# Minibinder mutations against an integron-associated effector binding protein

Target sequence: MKLYVNEIVRTNNFEDDDIMNKILGMWDTFYKNNDDYKGKVYAIYHDYESDYKGDYSLALCTEDISADKFFEVDFANSIEYKCSGKDEIANVWKRIWEDEEENKIQRKYDIDCEEYKEDGSVVIHLF

Starting binder sequence: MRRRLSREVRWAKAMVPHLITSAAEAIYQSGDDDLDEIIDAIRELYDYVQELLEDDGLNDDDREILRRLARRVERLFDLLEERRRERRRR

This is the structural model for those sequences.
Amino acid sequence: MKLYVNEIVRTNNFEDDDIMNKILGMWDTFYKNNDDYKGKVYAIYHDYESDYKGDYSLALCTEDISADKFFEVDFANSIEYKCSGKDEIANVWKRIWEDEEENKIQRKYDIDCEEYKEDGSVVIHLF
Amino acid sequence: MRRRLSREVRWAKAMVPHLITSAAEAIYQSGDDDLDEIIDAIRELYDYVQELLEDDGLNDDDREILRRLARRVERLFDLLEERRRERRRR
């Protein structure tokens, strides 16, 4: 499936003091320009310099709002972690890092996708 | 123990961007109850950071990382509380 890149930033979990403004600004800009949008949003972490400790790009993506850049993804090829609500996302990411360190999963750091479903659940897809 | 603590500090810091992303989505695509739950999750993370700051095994570098993280989490909490308060106006 195609996921259009509607907003994008470059950041770092550890070194970027502006990360909160960058992420909130992405969402603010998207919804300012698309204030009636009610479809799914995908947060795509990509172009990792190394692993989660290095620089990466974060994209706000949709299926419906066309853009010049897009990702072609097949979720059947991903490792999936489910969050029943948006409030659980941080604990689920901690679980992913624990599973990675325990060698229960192998991450490629190609792209990682947070699928924000219309029912309020989130699925994290690791590629 | 020191290896475990530095790992917990690293993960606590890495969790915050994902909470910010989820919160950003909730501001635009969720009801007040979902935003309340995210604010509660941020409060829980703040409490966890404060617990880590009380650990005797904490080295000076990790302590400074956690102090900065606590301030960032507090700013995020304040911002989201303001958004929640605005939604609840009569």

The target is a bacterial protein containing an integron-associated effector binding domain. The binder's first helix lies between target helices that present Met20, Leu24 and Trp27 on one side and Ala90, Trp93 and Trp97 on the other, and it reaches strand residues Tyr45 and Glu114. The binder's second helix sits near target Lys86 and Asp87, and its third near Asp17, Met20 and Leu24.

Every structure and outcome here reflects a prediction model's view of the interface, with nothing measured in a lab. Each step is compared with the parent sequence, the best design up to that point.

## I20V

I20V is predicted to benefit binding. Valine in the first helix keeps isoleucine's packing against target Met20, Ile23 and Leu24, while binder Val16 and Arg72 also come to rest on Met20. The smaller side chain may let its neighbours settle closer to this hydrophobic patch. This variant becomes the parent sequence.

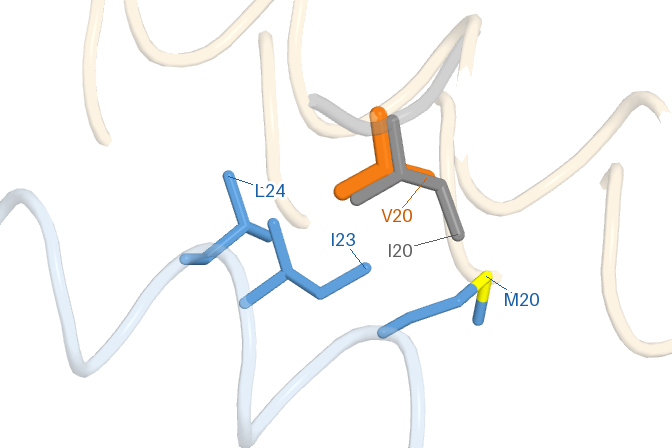
I20V beside target Met20, Ile23 and Leu24, with the old side chain gray, the new one orange and the target's residues blue. Each close-up shows one of several predicted models, with close polar atoms joined by dashes; the text follows the consensus of the predictions, so the two can differ.

## L79F

Following L79F, the complex shows impaired binding in the model. Phenylalanine in the third helix touches target Leu24, as leucine does, and finds no new partner. Contacts shift along the first helix, including the loss of binder His18's packing on target Ile89, so the ring may disturb the fit. Leu79 stays.

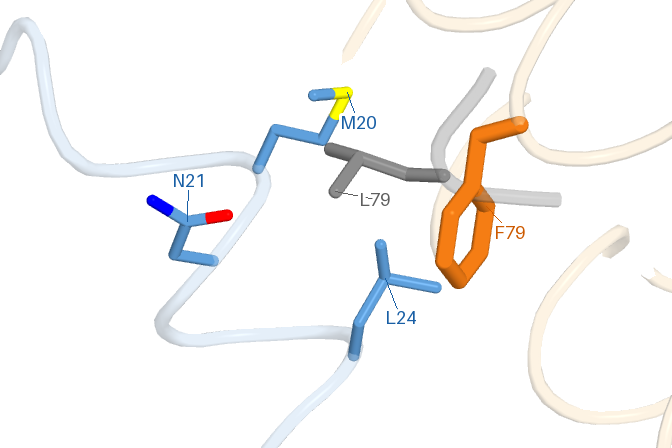
L79F with target Met20, Asn21 and Leu24.

## R75L, L76K and R83K

Together, R75L, L76K and R83K are likely detrimental to binding. All lie in the third helix, where position 75 has no lasting target contact in either form. Lys76 still touches target Met20, adds Leu24 and hydrogen-bonds to Asn21, but brings a charge to a hydrophobic patch. Lys83 loses arginine's packing on target Leu24 and its salt bridge to Asp28. No single mutation can be blamed, and none is kept.

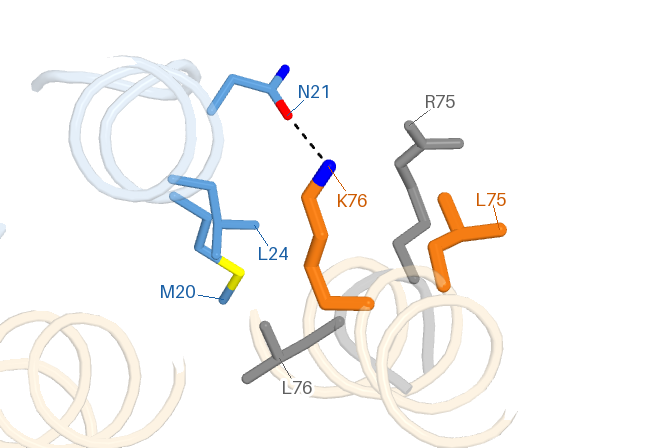
L76K and R75L with target Met20, Asn21 and Leu24.

## A26L

Against the parent sequence, A26L likely loses on binding by a wide margin. Alanine only grazes target Lys86, whereas leucine lies against it, and the hydrogen bond from binder Ser30 to that lysine disappears. The added bulk probably crowds a polar contact at this end of the first helix. Ala26 stays.

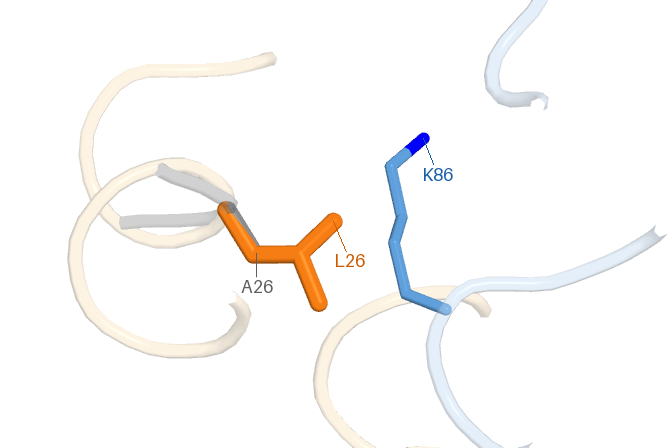
A26L beside target Lys86.

## R10L, K13I and R83K

With R10L, K13I and R83K, the modelled interaction is preserved. Leu10 keeps contact with target Phe14 but gives up Tyr52, Lys53 and the salt bridge to Glu101. Ile13 also rests on Phe14, without lysine's hydrogen bond to its backbone, and Lys83 only brushes target Leu24 and Asp28. The lost polar contacts may matter little, or hydrophobic packing may offset them. The parent sequence is unchanged.

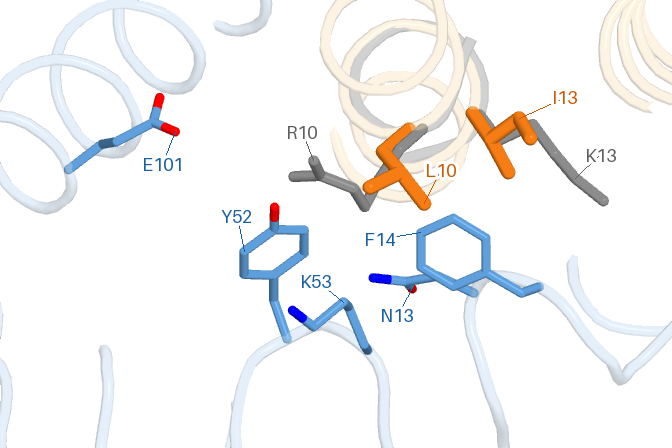
R10L and K13I with target Phe14, Tyr52, Lys53 and Glu101.

## R72E

The R72E variant's predicted hold on the target is neither firmer nor looser. Glutamate loses arginine's salt bridge to target Asp17 but still lies against Met20. Tolerance of a charge reversal suggests that this third-helix salt bridge contributes little. Arg72 stays.

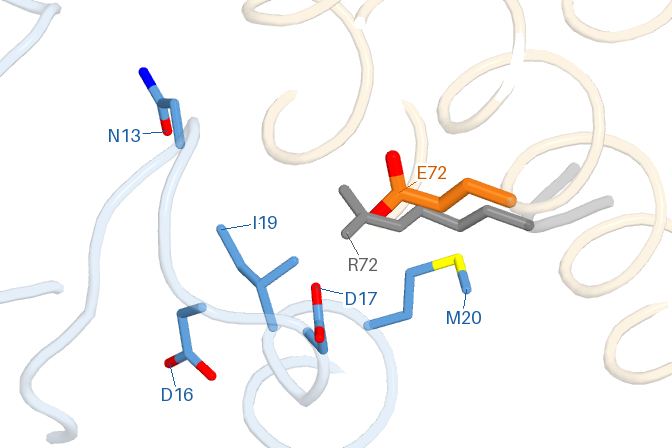
R72E near target Asp17 and Met20.

## S22A

S22A is computed to be inconsequential for binding. Alanine cannot make serine's hydrogen bond to the backbone of target Lys86, but it keeps the contact with Ile89. The hydroxyl therefore appears dispensable. The mutation is not carried forward.

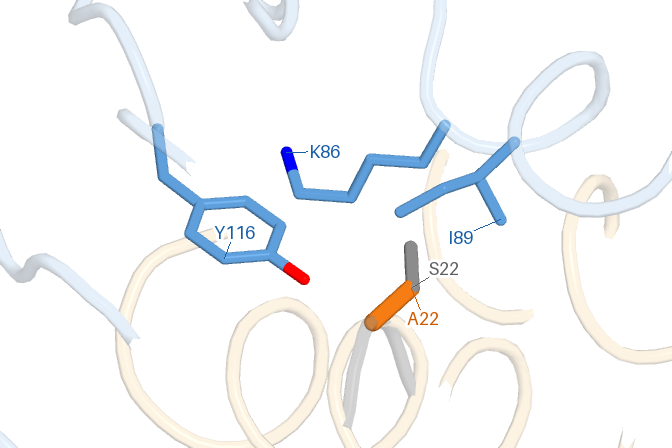
S22A with target Lys86, Ile89 and Tyr116.

## S22L

Following S22L, predicted binding is severely impaired. Leucine presses on target Lys86 and Ile89, while farther along the helix binder Trp11 loses target Tyr52 and Glu98. Since alanine is tolerated without the hydrogen bond, size is the likelier cause: leucine may shift the whole helix. Ser22 stays.

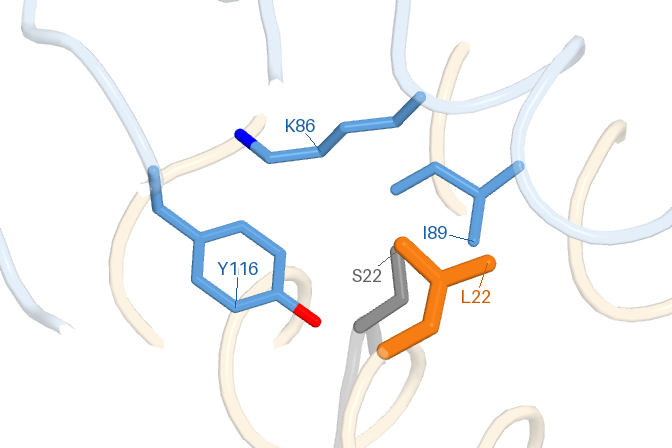
S22L with target Lys86, Ile89 and Tyr116.

## W11F, E25A and D34E

The combination of W11F, E25A and D34E is likely beneficial for binding. Phe11 keeps tryptophan's packing on target Lys94 and Trp97 but gives up Tyr52, Glu98 and Glu101. Ala25 retains target Lys86 and Tyr116 and adds Trp27, removing a charge from aromatic surroundings.

In the second helix, Asp34 has no stable target contact, whereas the longer Glu34 reaches target Lys86 and hydrogen-bonds to its backbone, despite approaching the like-charged Asp87. Any of these mutations could account for the gain. All three enter the parent sequence.

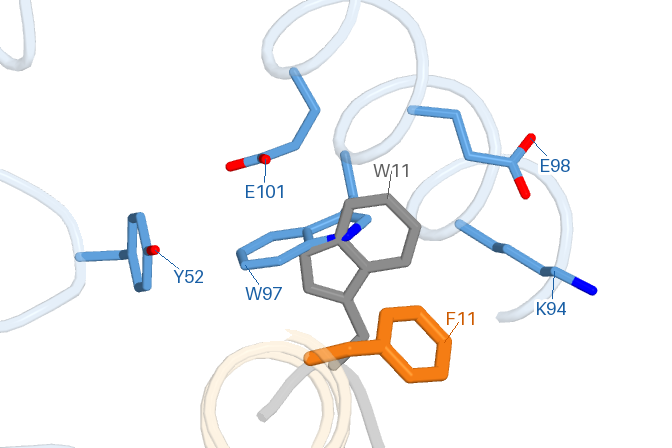
W11F with target Tyr52, Lys94, Trp97, Glu98 and Glu101.

## P17G

P17G likely loses to the parent sequence on binding. Proline rests on target Asn13, while glycine only skims Asn13, Ile19 and Ile23, and adjacent binder Val16 loses target Met20. Replacing a rigid ring with a flexible residue may cost both packing and the local shape of the first helix. Pro17 stays.

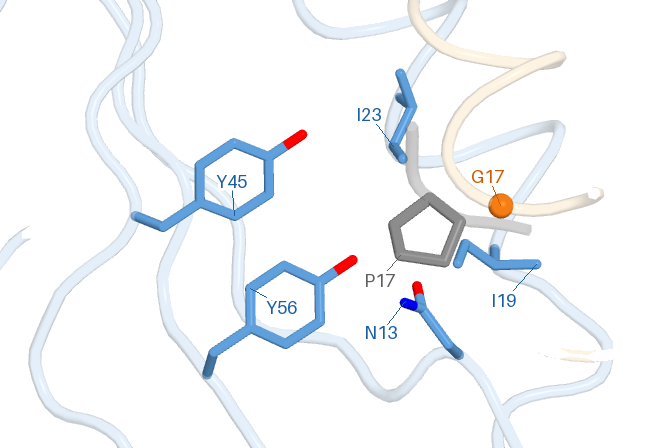
P17G with target Asn13, Ile19 and Ile23.

## T21S

In the T21S variant, the predicted interaction is preserved. Threonine packs against target Trp27 and hydrogen-bonds to Tyr45, whereas serine hydrogen-bonds to Trp27 instead. Either small hydroxyl side chain seems able to find a partner here. The parent sequence keeps Thr21.

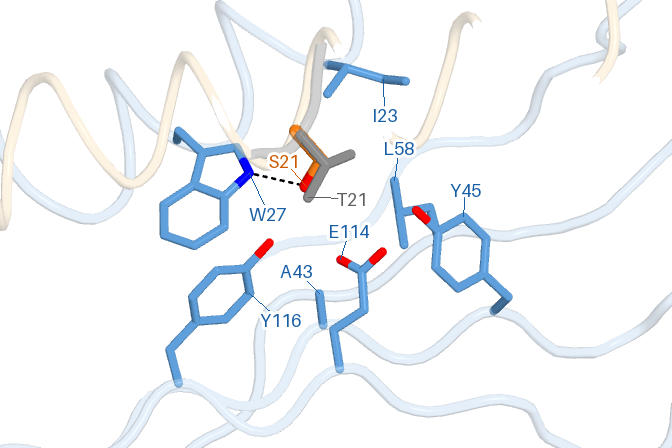
T21S among target Trp27, Tyr45 and Tyr116.

## L19V

The L19V variant's modelled hold on the target is much looser. Both residues touch target Ala90, so the direct contacts do not explain the drop. Valine is shorter and branches next to the backbone, which may suit the helix less well, and nearby binder Met15 loses target Trp93. Leu19 stays.

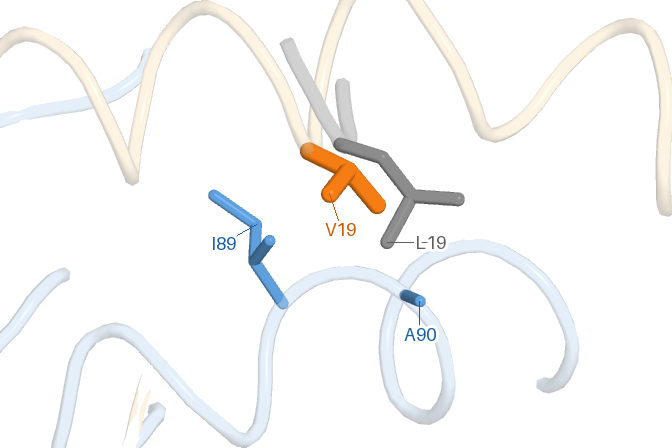
L19V beside target Ile89 and Ala90.

## M15N, L19I and E34D

Together, M15N, L19I and E34D are predicted to harm binding. Asn15 keeps target Ala90, hydrogen-bonds to its backbone and trades Trp93 for Trp97, placing a polar group among nonpolar side chains. Ile19 still touches Ala90 but shares valine's early branching. Asp34 swaps glutamate's packing and backbone hydrogen bond at target Lys86 for a salt bridge. Their effects cannot be separated, and all are dropped.

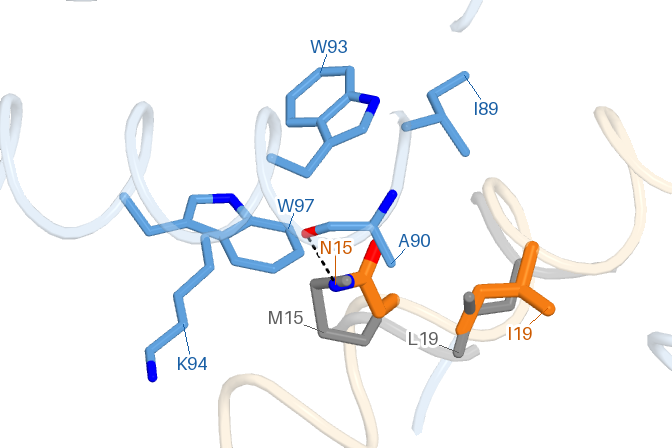
M15N and L19I with target Ala90, Trp93 and Trp97.

## A24V

Following A24V, the complex shows weaker computed binding. Valine keeps alanine's contact with target Trp27 and adds Leu24, yet binder Leu5 loses target Phe14 and binder Met15 loses Trp93. The extra bulk may nudge the helix out of place, outweighing the local gain. Ala24 stays.

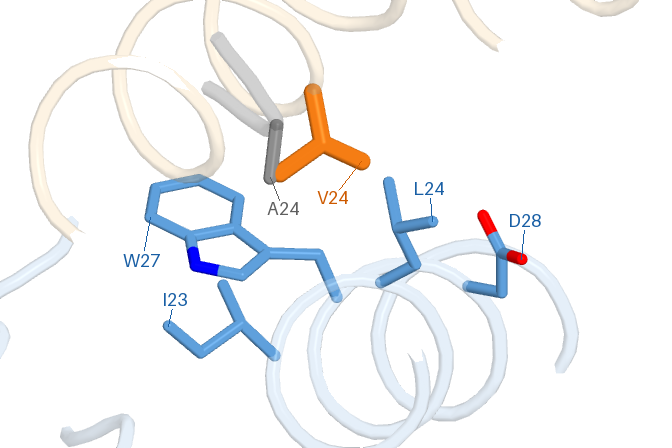
A24V with target Leu24 and Trp27.

## R72K

R72K is likely neutral for binding. Lysine keeps the salt bridge to target Asp17 and the packing on Met20, and adds a hydrogen bond to the backbone of Asp16. With glutamate also tolerated earlier, charge seems to matter little here. The parent sequence retains Arg72.

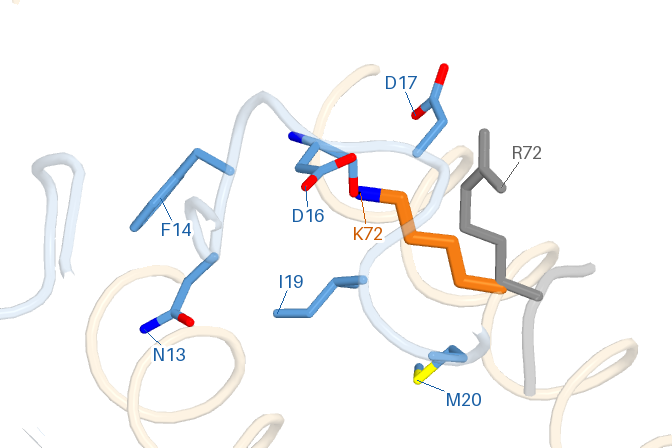
R72K near target Asp16, Asp17 and Met20.

## A26T

Against the parent sequence, A26T likely loses on binding. Threonine, like alanine, hardly meets target Lys86, but binder Glu34 loses its packing and hydrogen bond there. As with leucine, a larger residue at position 26 seems to disturb how neighbours engage that lysine. Ala26 stays.

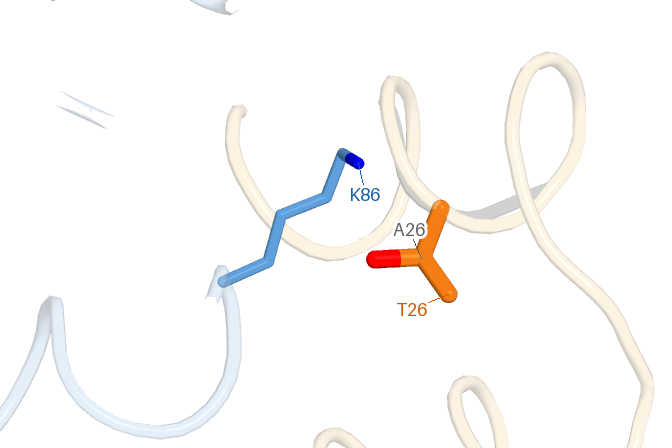
A26T beside target Lys86.

## P17Y

In the P17Y variant, the predicted interaction is greatly weakened. Tyrosine keeps target Asn13 and extends to Ile19 and Met20, but binder Val16 loses Met20 and binder Met15 loses Trp93. Alongside the glycine result, this suggests that proline's compact, rigid shape suits the site. Pro17 stays.

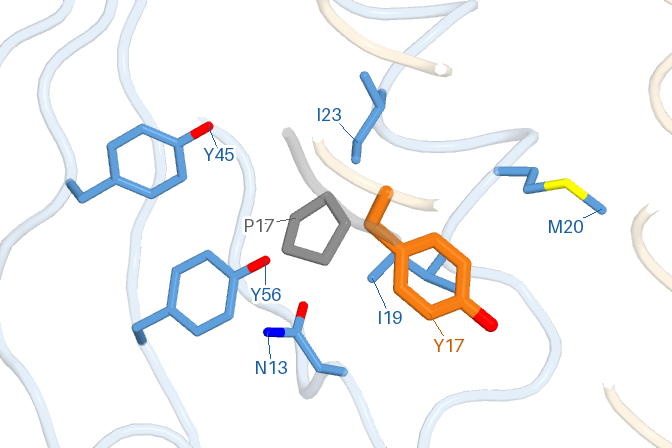
P17Y with target Asn13, Ile19 and Met20.

## The resulting design

The best design carries W11F, I20V, E25A and D34E. It is predicted to bind far better than the starting binder, with a confidently modelled interface.

Final binder sequence: MRRRLSREVRFAKAMVPHLVTSAAAAIYQSGDDELDEIIDAIRELYDYVQELLEDDGLNDDDREILRRLARRVERLFDLLEERRRERRRR

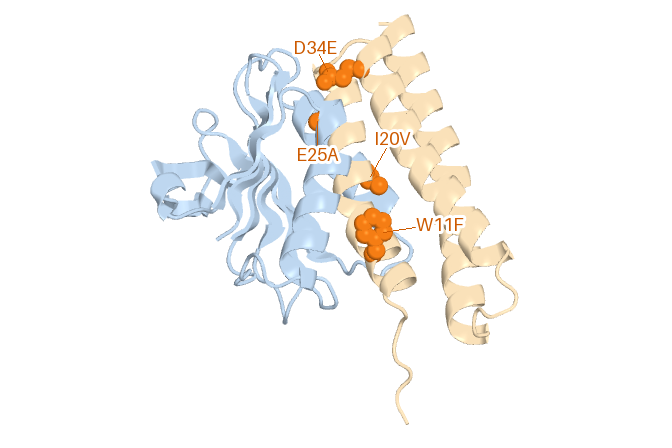
The whole final complex, with the target pale blue, the binder pale orange and side chains that differ from the start as orange spheres.

## What the predictions favor

The binder's first helix carries the interface, and the predictions favor a close hydrophobic fit along it: Val20 on target Met20, Ile23 and Leu24, Leu19 on Ala90, and the compact Pro17 on Asn13. The best design also places Phe11 against target Trp97, Met15 against Trp93, Ala25 against Trp27 and Glu34 against Lys86, though these positions change only in combinations. Binder His18 hydrogen-bonds to target Tyr45 and Glu114, and binder Tyr28 lies on Trp27 and Tyr31; neither is tested by mutation.

Small side chains are favored near target Trp27 and Lys86: threonine or serine at binder position 21, serine or alanine at 22, and alanine at 24 and 26. In the third helix, Leu76 and Leu79 cover target Met20 and Leu24. Peripheral salt bridges appear less important, with position 72 accepting either charge.

The predictions argue against added bulk at binder positions 22, 24, 26 and 79, against glycine or tyrosine at 17, and against valine at 19. A larger side chain that gains a local contact often costs others along the helix.